A tyrosine sits on a helix of the target, a DUF732 domain-containing protein, amid small nonpolar residues bordered by acidic ones. The binder facing this site is a nanobody.

Target sequence: MRVTASLATLLILVGCGSSEDENKLTTKDKAYVKVVREEITGVQDMSDEKLVALAITACEVSSSGENFFETIRKISAYNLTESDASYLTGAAFAAYCPENLEKLDQ

Starting nanobody: EVQLVESGGGLVQPGRSLTLSCAASGFTIRGLILGWYRQAPGKQRELVAAILGAIIAYADSVKGRFTISRDNAKNSIYLQMNSLRPEDTALYYCAANPFRRIISYWGQGTQVTVSS

Predicted structure:
Amino acid sequence: MRVTASLATLLILVGCGSSEDENKLTTKDKAYVKVVREEITGVQDMSDEKLVALAITACEVSSSGENFFETIRKISAYNLTESDASYLTGAAFAAYCPENLEKLDQ
Amino acid sequence: EVQLVESGGGLVQPGRSLTLSCAASGFTIRGLILGWYRQAPGKQRELVAAILGAIIAYADSVKGRFTISRDNAKNSIYLQMNSLRPEDTALYYCAANPFRRIISYWGQGTQVTVSS
Repeated sequence: MRVTASLATLLILVGCGSSEDENKLTTKDKAYVKVVREEITGVQDMSDEKLVALAITACEVSSSGENFFETIRKISAYNLTESDASYLTGAAFAAYCPENLEKLDQ
Repeated sequence: EVQLVESGGGLVQPGRSLTLSCAASGFTIRGLILGWYRQAPGKQRELVAAILGAIIAYADSVKGRFTISRDNAKNSIYLQMNSLRPEDTALYYCAANPFRRIISYWGQGTQVTVSS
């Protein structure tokens, strides 16, 4: 008679433990949010998580092949002036997709 | 009027170190995306390092050997280059992005030559 039980329980551990950590910003996220809030006014009503998500969107748009001007236009659709969208996009590149910084000078 | 002035380049042997400086005038560097770029003869310009507040990024080819830093009081950024290799030979430029769009301000460049 063997105790072959029972170790399938492990999958449950994976599913339960992560929700609380999904709301925490990384050190990089906090640095990015700090810079953006200090430098542009159009984001004061956005949550920190929204600001980070918008940065990831800017990186995705740029990596799909859009030039810097087109990326700014798409980011400005989130109720930002073009000037604020331009800064946010540059900060997003520095923080999350620095390979796109070469696109700032076309 | 806006100016970026690089200094600190030179001829050095492989394995040695150099520190590049970039002094900004006509604007404050606080809050700007600042970077070091380099261009070797016959090659495209490439990002070396960038800094924005506490955010720092490096090209893979220089990680662990180069360090970018900023001194807001001196309105300057620096590039400490250690363990230099012949492939680091290039004209090095400082650049600043002033919010609007494309990086608008470039220095004239400082030459780094790594050769025995």

All structures and outcomes are computed rather than measured, with each mutation judged by how a model rates the predicted interface. Each candidate mutates the template, the best nanobody so far.

What happens on changing arginine 101 to leucine in CDR3, where the arginine has a backbone hydrogen bond with target Ser86?

Result: The modelled interface is essentially unchanged, and the template stays. Leucine rests against Ser86, suggesting that the positive charge is dispensable.

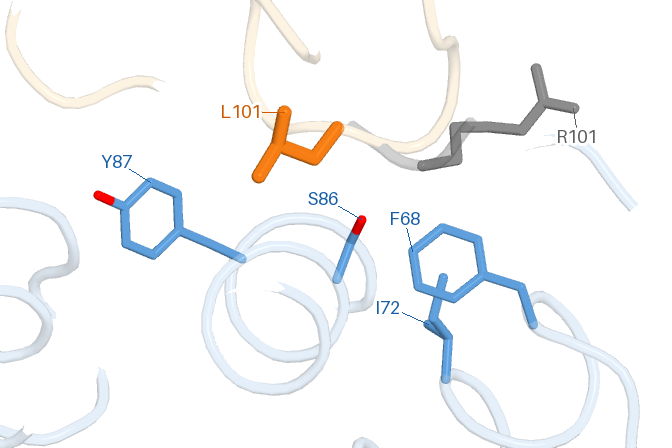
Arginine 101 to leucine near target Ser86 and Tyr87, with the old side chain gray, the new one orange and target residues blue. Each close-up shows one of several predicted models, with close polar atoms joined by dashes; the text goes by what most predictions agree on, which may be fewer bonds.

What about alanine 54 to glutamate in CDR2, with phenylalanine 99 to serine in CDR3? The alanine grazes target Ala31; the phenylalanine lies against target Tyr87 and has a backbone hydrogen bond with Ser86.

Result: The modelled interface improves, and this becomes the template. Binder Ser99 keeps the Tyr87 contact and bonds to it backbone to backbone, while Glu54 still only grazes the target. Binder Ile102 gains target Phe69. CDR3 may settle better, but neither mutation is isolated.

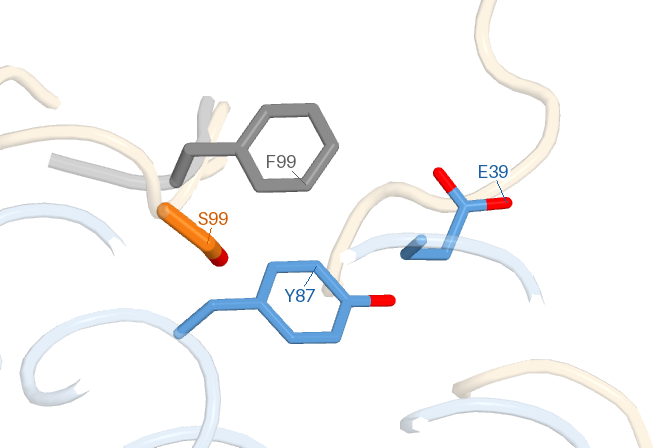
Phenylalanine 99 to serine, beside target Glu39 and Tyr87.

How does the template respond to glycine 31 to lysine in CDR1, with leucine 52 to valine in CDR2? The glycine's backbone bonds to target Tyr87, and the leucine contacts target Val35, Ala91 and Ala94.

Result: Predicted binding holds level, and neither mutation is kept. Lysine forms a salt bridge with target Glu38, while valine retains only Ala94. Gain and loss may cancel.

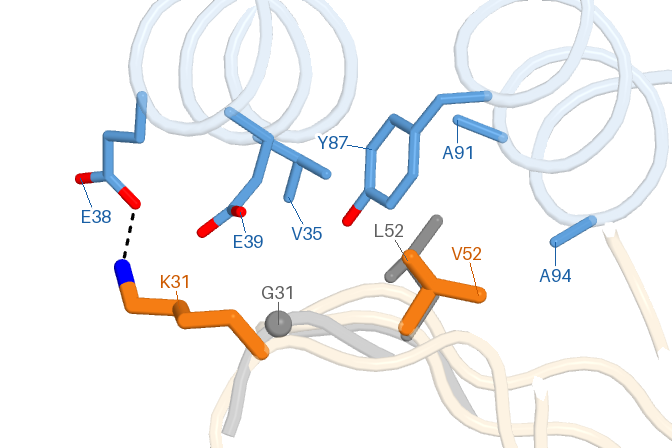
Leucine 52 to valine and glycine 31 to lysine, near target Val35, Glu38 and Ala94.

What follows from glycine 31 to arginine, alanine 57 to leucine and serine 99 to proline? The glycine and serine both bond to target Tyr87, and the alanine, in CDR2, touches target Pro98.

Result: The combination is predicted to weaken binding and is dropped. Arginine pairs with target Glu39 and leucine keeps Pro98, but position 99 trades its backbone bond with Tyr87 for one with Ser86. Proline's rigidity may contribute.

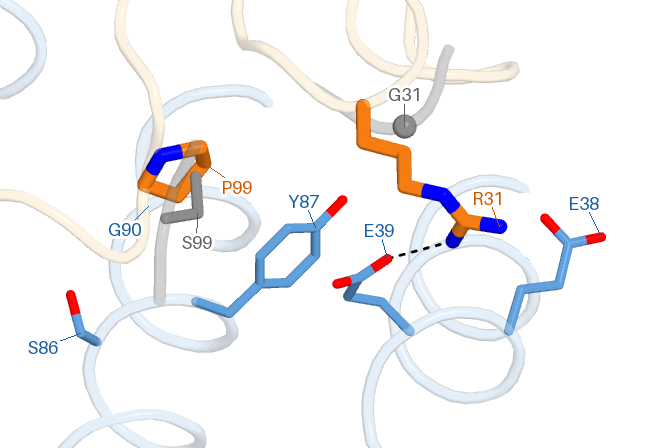
Serine 99 to proline and glycine 31 to arginine, near target Glu39, Ser86 and Tyr87.

What does isoleucine 33 to leucine do? This CDR1 residue lies against target Gly90 and Leu101.

Result: It is expected to enhance affinity and joins the template. Leucine keeps both contacts and adds target Leu104, so its different branching probably fits this nonpolar patch better.

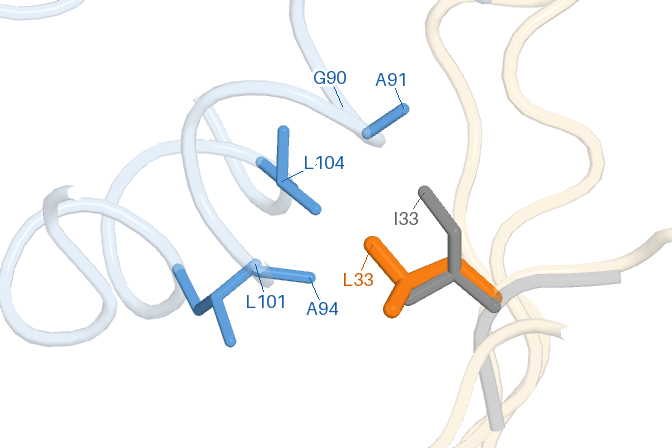
Isoleucine 33 to leucine, among target Gly90, Leu101 and Leu104.

How do leucine 52 to glutamine, serine 99 to asparagine and arginine 100 to tyrosine fare together? The leucine touches target Val35 and Ala91, and the serine now bonds to target Ser86. The arginine, in CDR3, holds target Glu39 by a salt bridge and a hydrogen bond while leaning on Tyr87.

Result: The modelled interface deteriorates sharply, so the template stands. Glutamine keeps the leucine's partners, asparagine finds no stable contact, and tyrosine meets Ser86 and Tyr87 but not Glu39. Losing that charge pair is one plausible cause.

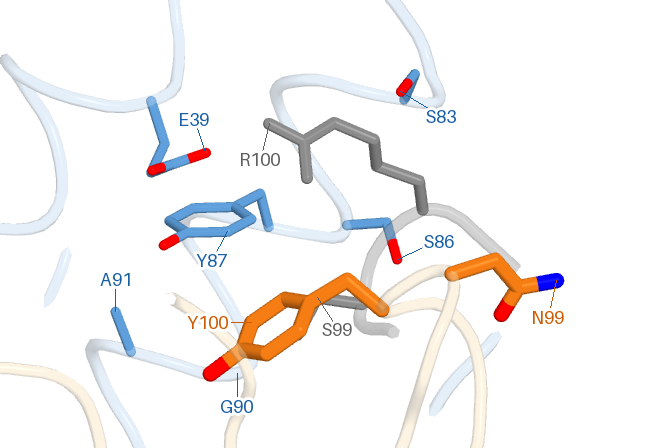
Arginine 100 to tyrosine and serine 99 to asparagine, near target Glu39, Ser86 and Tyr87.

What comes of asparagine 97 to arginine, at a CDR3 position touching target Leu104?

Result: This candidate is more likely to bind, by the model, and becomes the template. Arginine keeps Leu104, reaches target Phe68, hydrogen-bonds to Ser86 and forms a salt bridge with Asp105. Its long stem and positive tip appear to suit a nonpolar patch with an acidic edge.

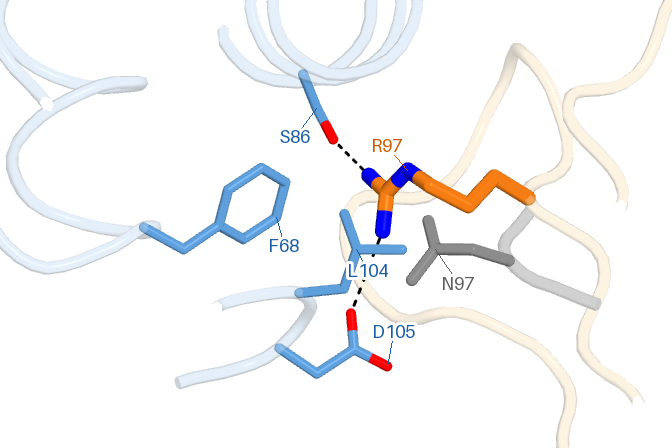
Asparagine 97 to arginine, with target Phe68, Ser86, Leu104 and Asp105.

What is the effect of leucine 33 to aspartate with serine 104 to tyrosine? The leucine sits against target Gly90, and the serine, in CDR3, hydrogen-bonds to target Asp105.

Result: The pair is expected to reduce affinity greatly and is discarded. The model cannot place this nanobody reliably, so contacts offer no explanation. A charge on nonpolar surface and a bulky ring near Asp105 could each be costly.

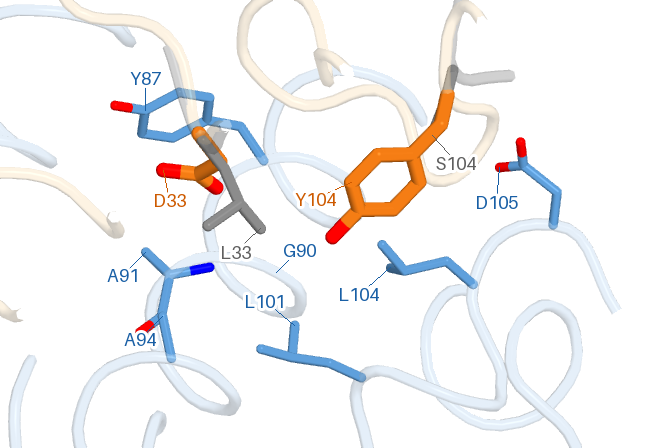
Serine 104 to tyrosine and leucine 33 to aspartate, laid onto the earlier pose near target Gly90 and Asp105.

And glycine 31 to phenylalanine, where the binder's backbone bonds to target Tyr87?

Result: Expected affinity stays about the same, and glycine remains. The bond persists and the ring lies against target Glu38 and Glu39, which probably offer an aromatic group little reward.

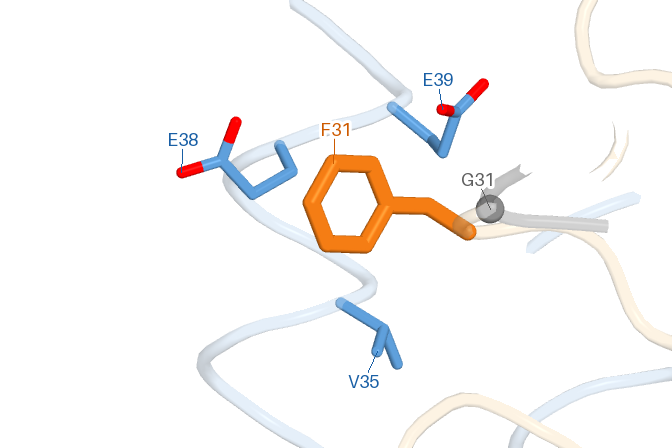
Glycine 31 to phenylalanine, beside target Val35, Glu38 and Glu39.

How does alanine 57 to histidine fare, given that the alanine touches target Pro98?

Result: The modelled interface neither improves nor deteriorates, leaving the template as it is. Histidine meets the same proline, and its extra bulk finds no new partner.

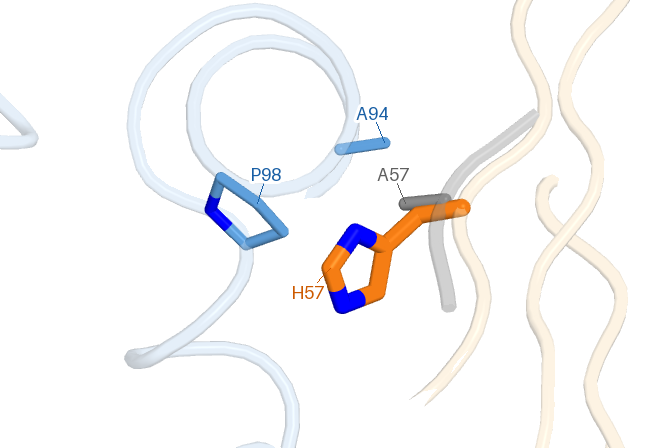
Alanine 57 to histidine, near target Ala94 and Pro98.

What if alanine 57 to histidine comes with glutamate 54 to tryptophan and serine 99 to leucine? On the target, the alanine touches Pro98, the glutamate brushes Ala31 and the serine rests on Tyr87.

Result: The trio is predicted to strengthen binding, and all three enter the template. The pose shifts: tryptophan covers target Ala31, Lys34, Val35 and Glu38, while leucine contacts target Tyr87, Gly90 and Leu104, with a backbone bond to Ser86. Binder Arg30 gains a salt bridge with target Glu39. Since histidine alone was neutral, the added packing at 54 or 99 is the likelier cause.

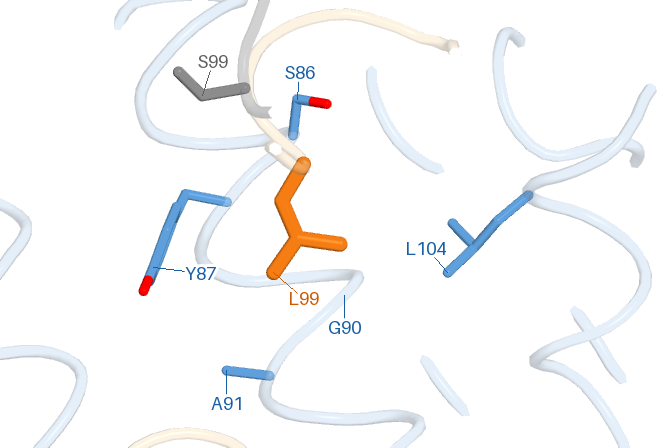
Serine 99 to leucine near target Tyr87, Gly90 and Leu104, with the old binder laid onto the new pose.

What does leucine 99 to tyrosine do at that contact with target Tyr87, Gly90 and Leu104?

Result: The nanobody is far less likely to bind, by the model, so leucine stays. In a shifted pose, tyrosine keeps Tyr87 but leaves Gly90 and Leu104 for target Ile40 and Asp84. The ring probably cannot fit where leucine sat, and a new hydrogen bond to Asp84 does not compensate.

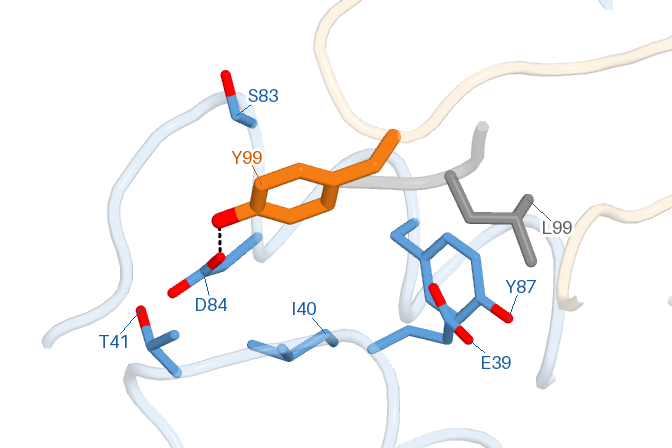
Leucine 99 to tyrosine near target Ile40, Asp84 and Tyr87, with the old binder laid onto the new pose.

What about tryptophan 54 to alanine, where the ring spans target Ala31, Lys34, Val35 and Glu38?

Result: Predicted affinity hardly moves, and the template is retained. Alanine touches only Ala31, implying that the tryptophan's broad contact contributes little.

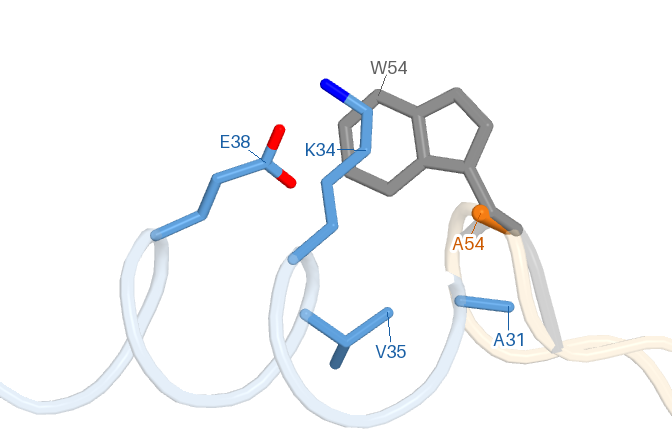
Tryptophan 54 to alanine, facing target Ala31, Lys34, Val35 and Glu38.

And tryptophan 54 to glycine, against those same target residues?

Result: The modelled interface is again about as good, and tryptophan stays. Glycine merely skims Ala31 and Val35. This points, indirectly, to binder Leu99 as the source of the earlier gain.

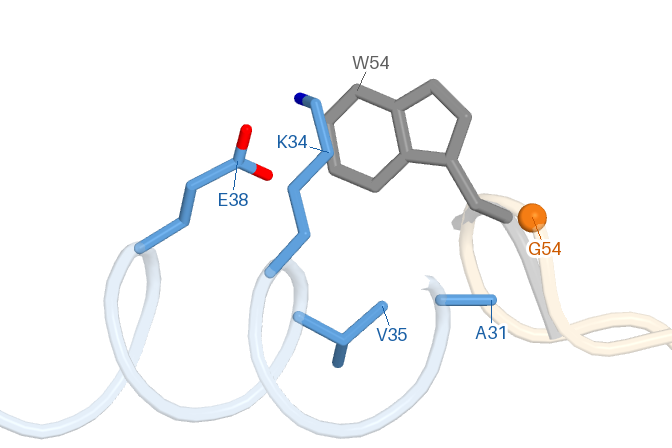
Tryptophan 54 to glycine, facing target Ala31, Lys34, Val35 and Glu38.

What happens with glycine 31 to aspartate plus leucine 99 to asparagine? The glycine bonds to target Tyr87, which the leucine touches along with Gly90 and Leu104.

Result: Binding is predicted to weaken severely, and neither is kept. The pose shifts, with aspartate close to target Glu38 and Glu39, and asparagine leaving the nonpolar patch to bond with Glu39's backbone. Charge repulsion and lost packing may both contribute.

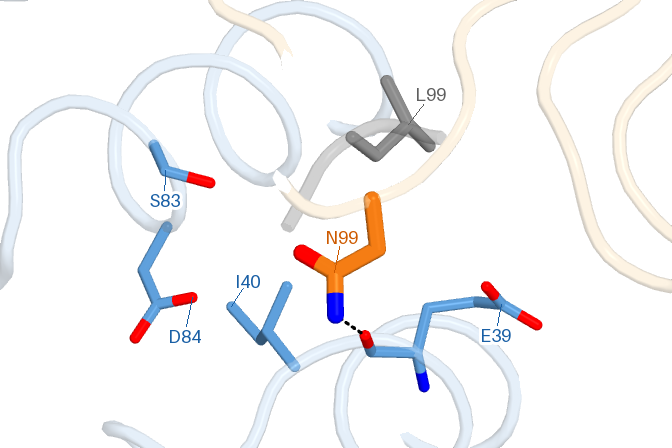
Leucine 99 to asparagine near target Glu39 and Ile40, with the old binder laid onto the new pose.

How do leucine 33 to phenylalanine, arginine 97 to phenylalanine and arginine 100 to asparagine fare? The leucine now brushes target Ala94, Leu101 and Leu104. Binder Arg97 pairs with target Asp105, while binder Arg100 pairs with target Asp84 and hydrogen-bonds to Glu39 and Ser83.

Result: The modelled interface deteriorates, and the template stands. Both rings make contact around Leu104, but the asparagine scarcely reaches the target and both salt bridges vanish. The added packing seemingly cannot replace them.

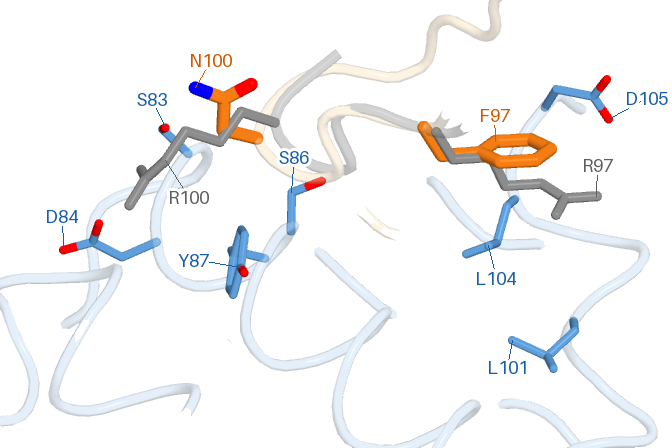
Arginine 100 to asparagine and arginine 97 to phenylalanine, near target Asp84, Leu104 and Asp105.

The best design overall carries isoleucine 33 to leucine, alanine 54 to tryptophan, alanine 57 to histidine, asparagine 97 to arginine and phenylalanine 99 to leucine. Its interface is confidently modelled and far better than that of the start.

Final nanobody: EVQLVESGGGLVQPGRSLTLSCAASGFTIRGLLLGWYRQAPGKQRELVAAILGWIIHYADSVKGRFTISRDNAKNSIYLQMNSLRPEDTALYYCAARPLRRIISYWGQGTQVTVSS

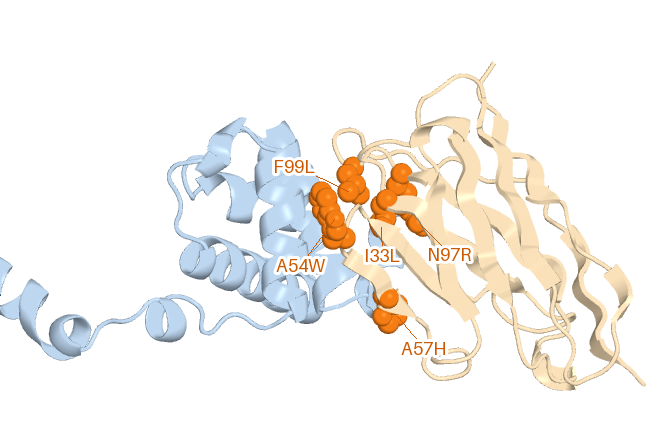
The whole final complex, with the target pale blue, the binder pale orange and side chains that differ from the start as orange spheres.

The predictions favor a binder that lays aliphatic side chains on the target's patch around Tyr87, Gly90 and Leu104, and meets the acidic border with positive charge. In the binder, that means leucine at 33 and 99 and arginine at 97, facing target Asp105. Arginine at 100, near target Glu39 and Asp84, also appears valuable, though it is replaced only alongside other mutations. Binder Leu52 and Ile55 cover the neighbouring nonpolar surface, while positions 54, 57 and 101 tolerate change.

The predictions disfavor tyrosine at binder position 99. On the weaker evidence of combined mutations, they also disfavor asparagine or proline there, aspartate at 31 or 33, tyrosine at 104, and removing the arginines at 97 and 100.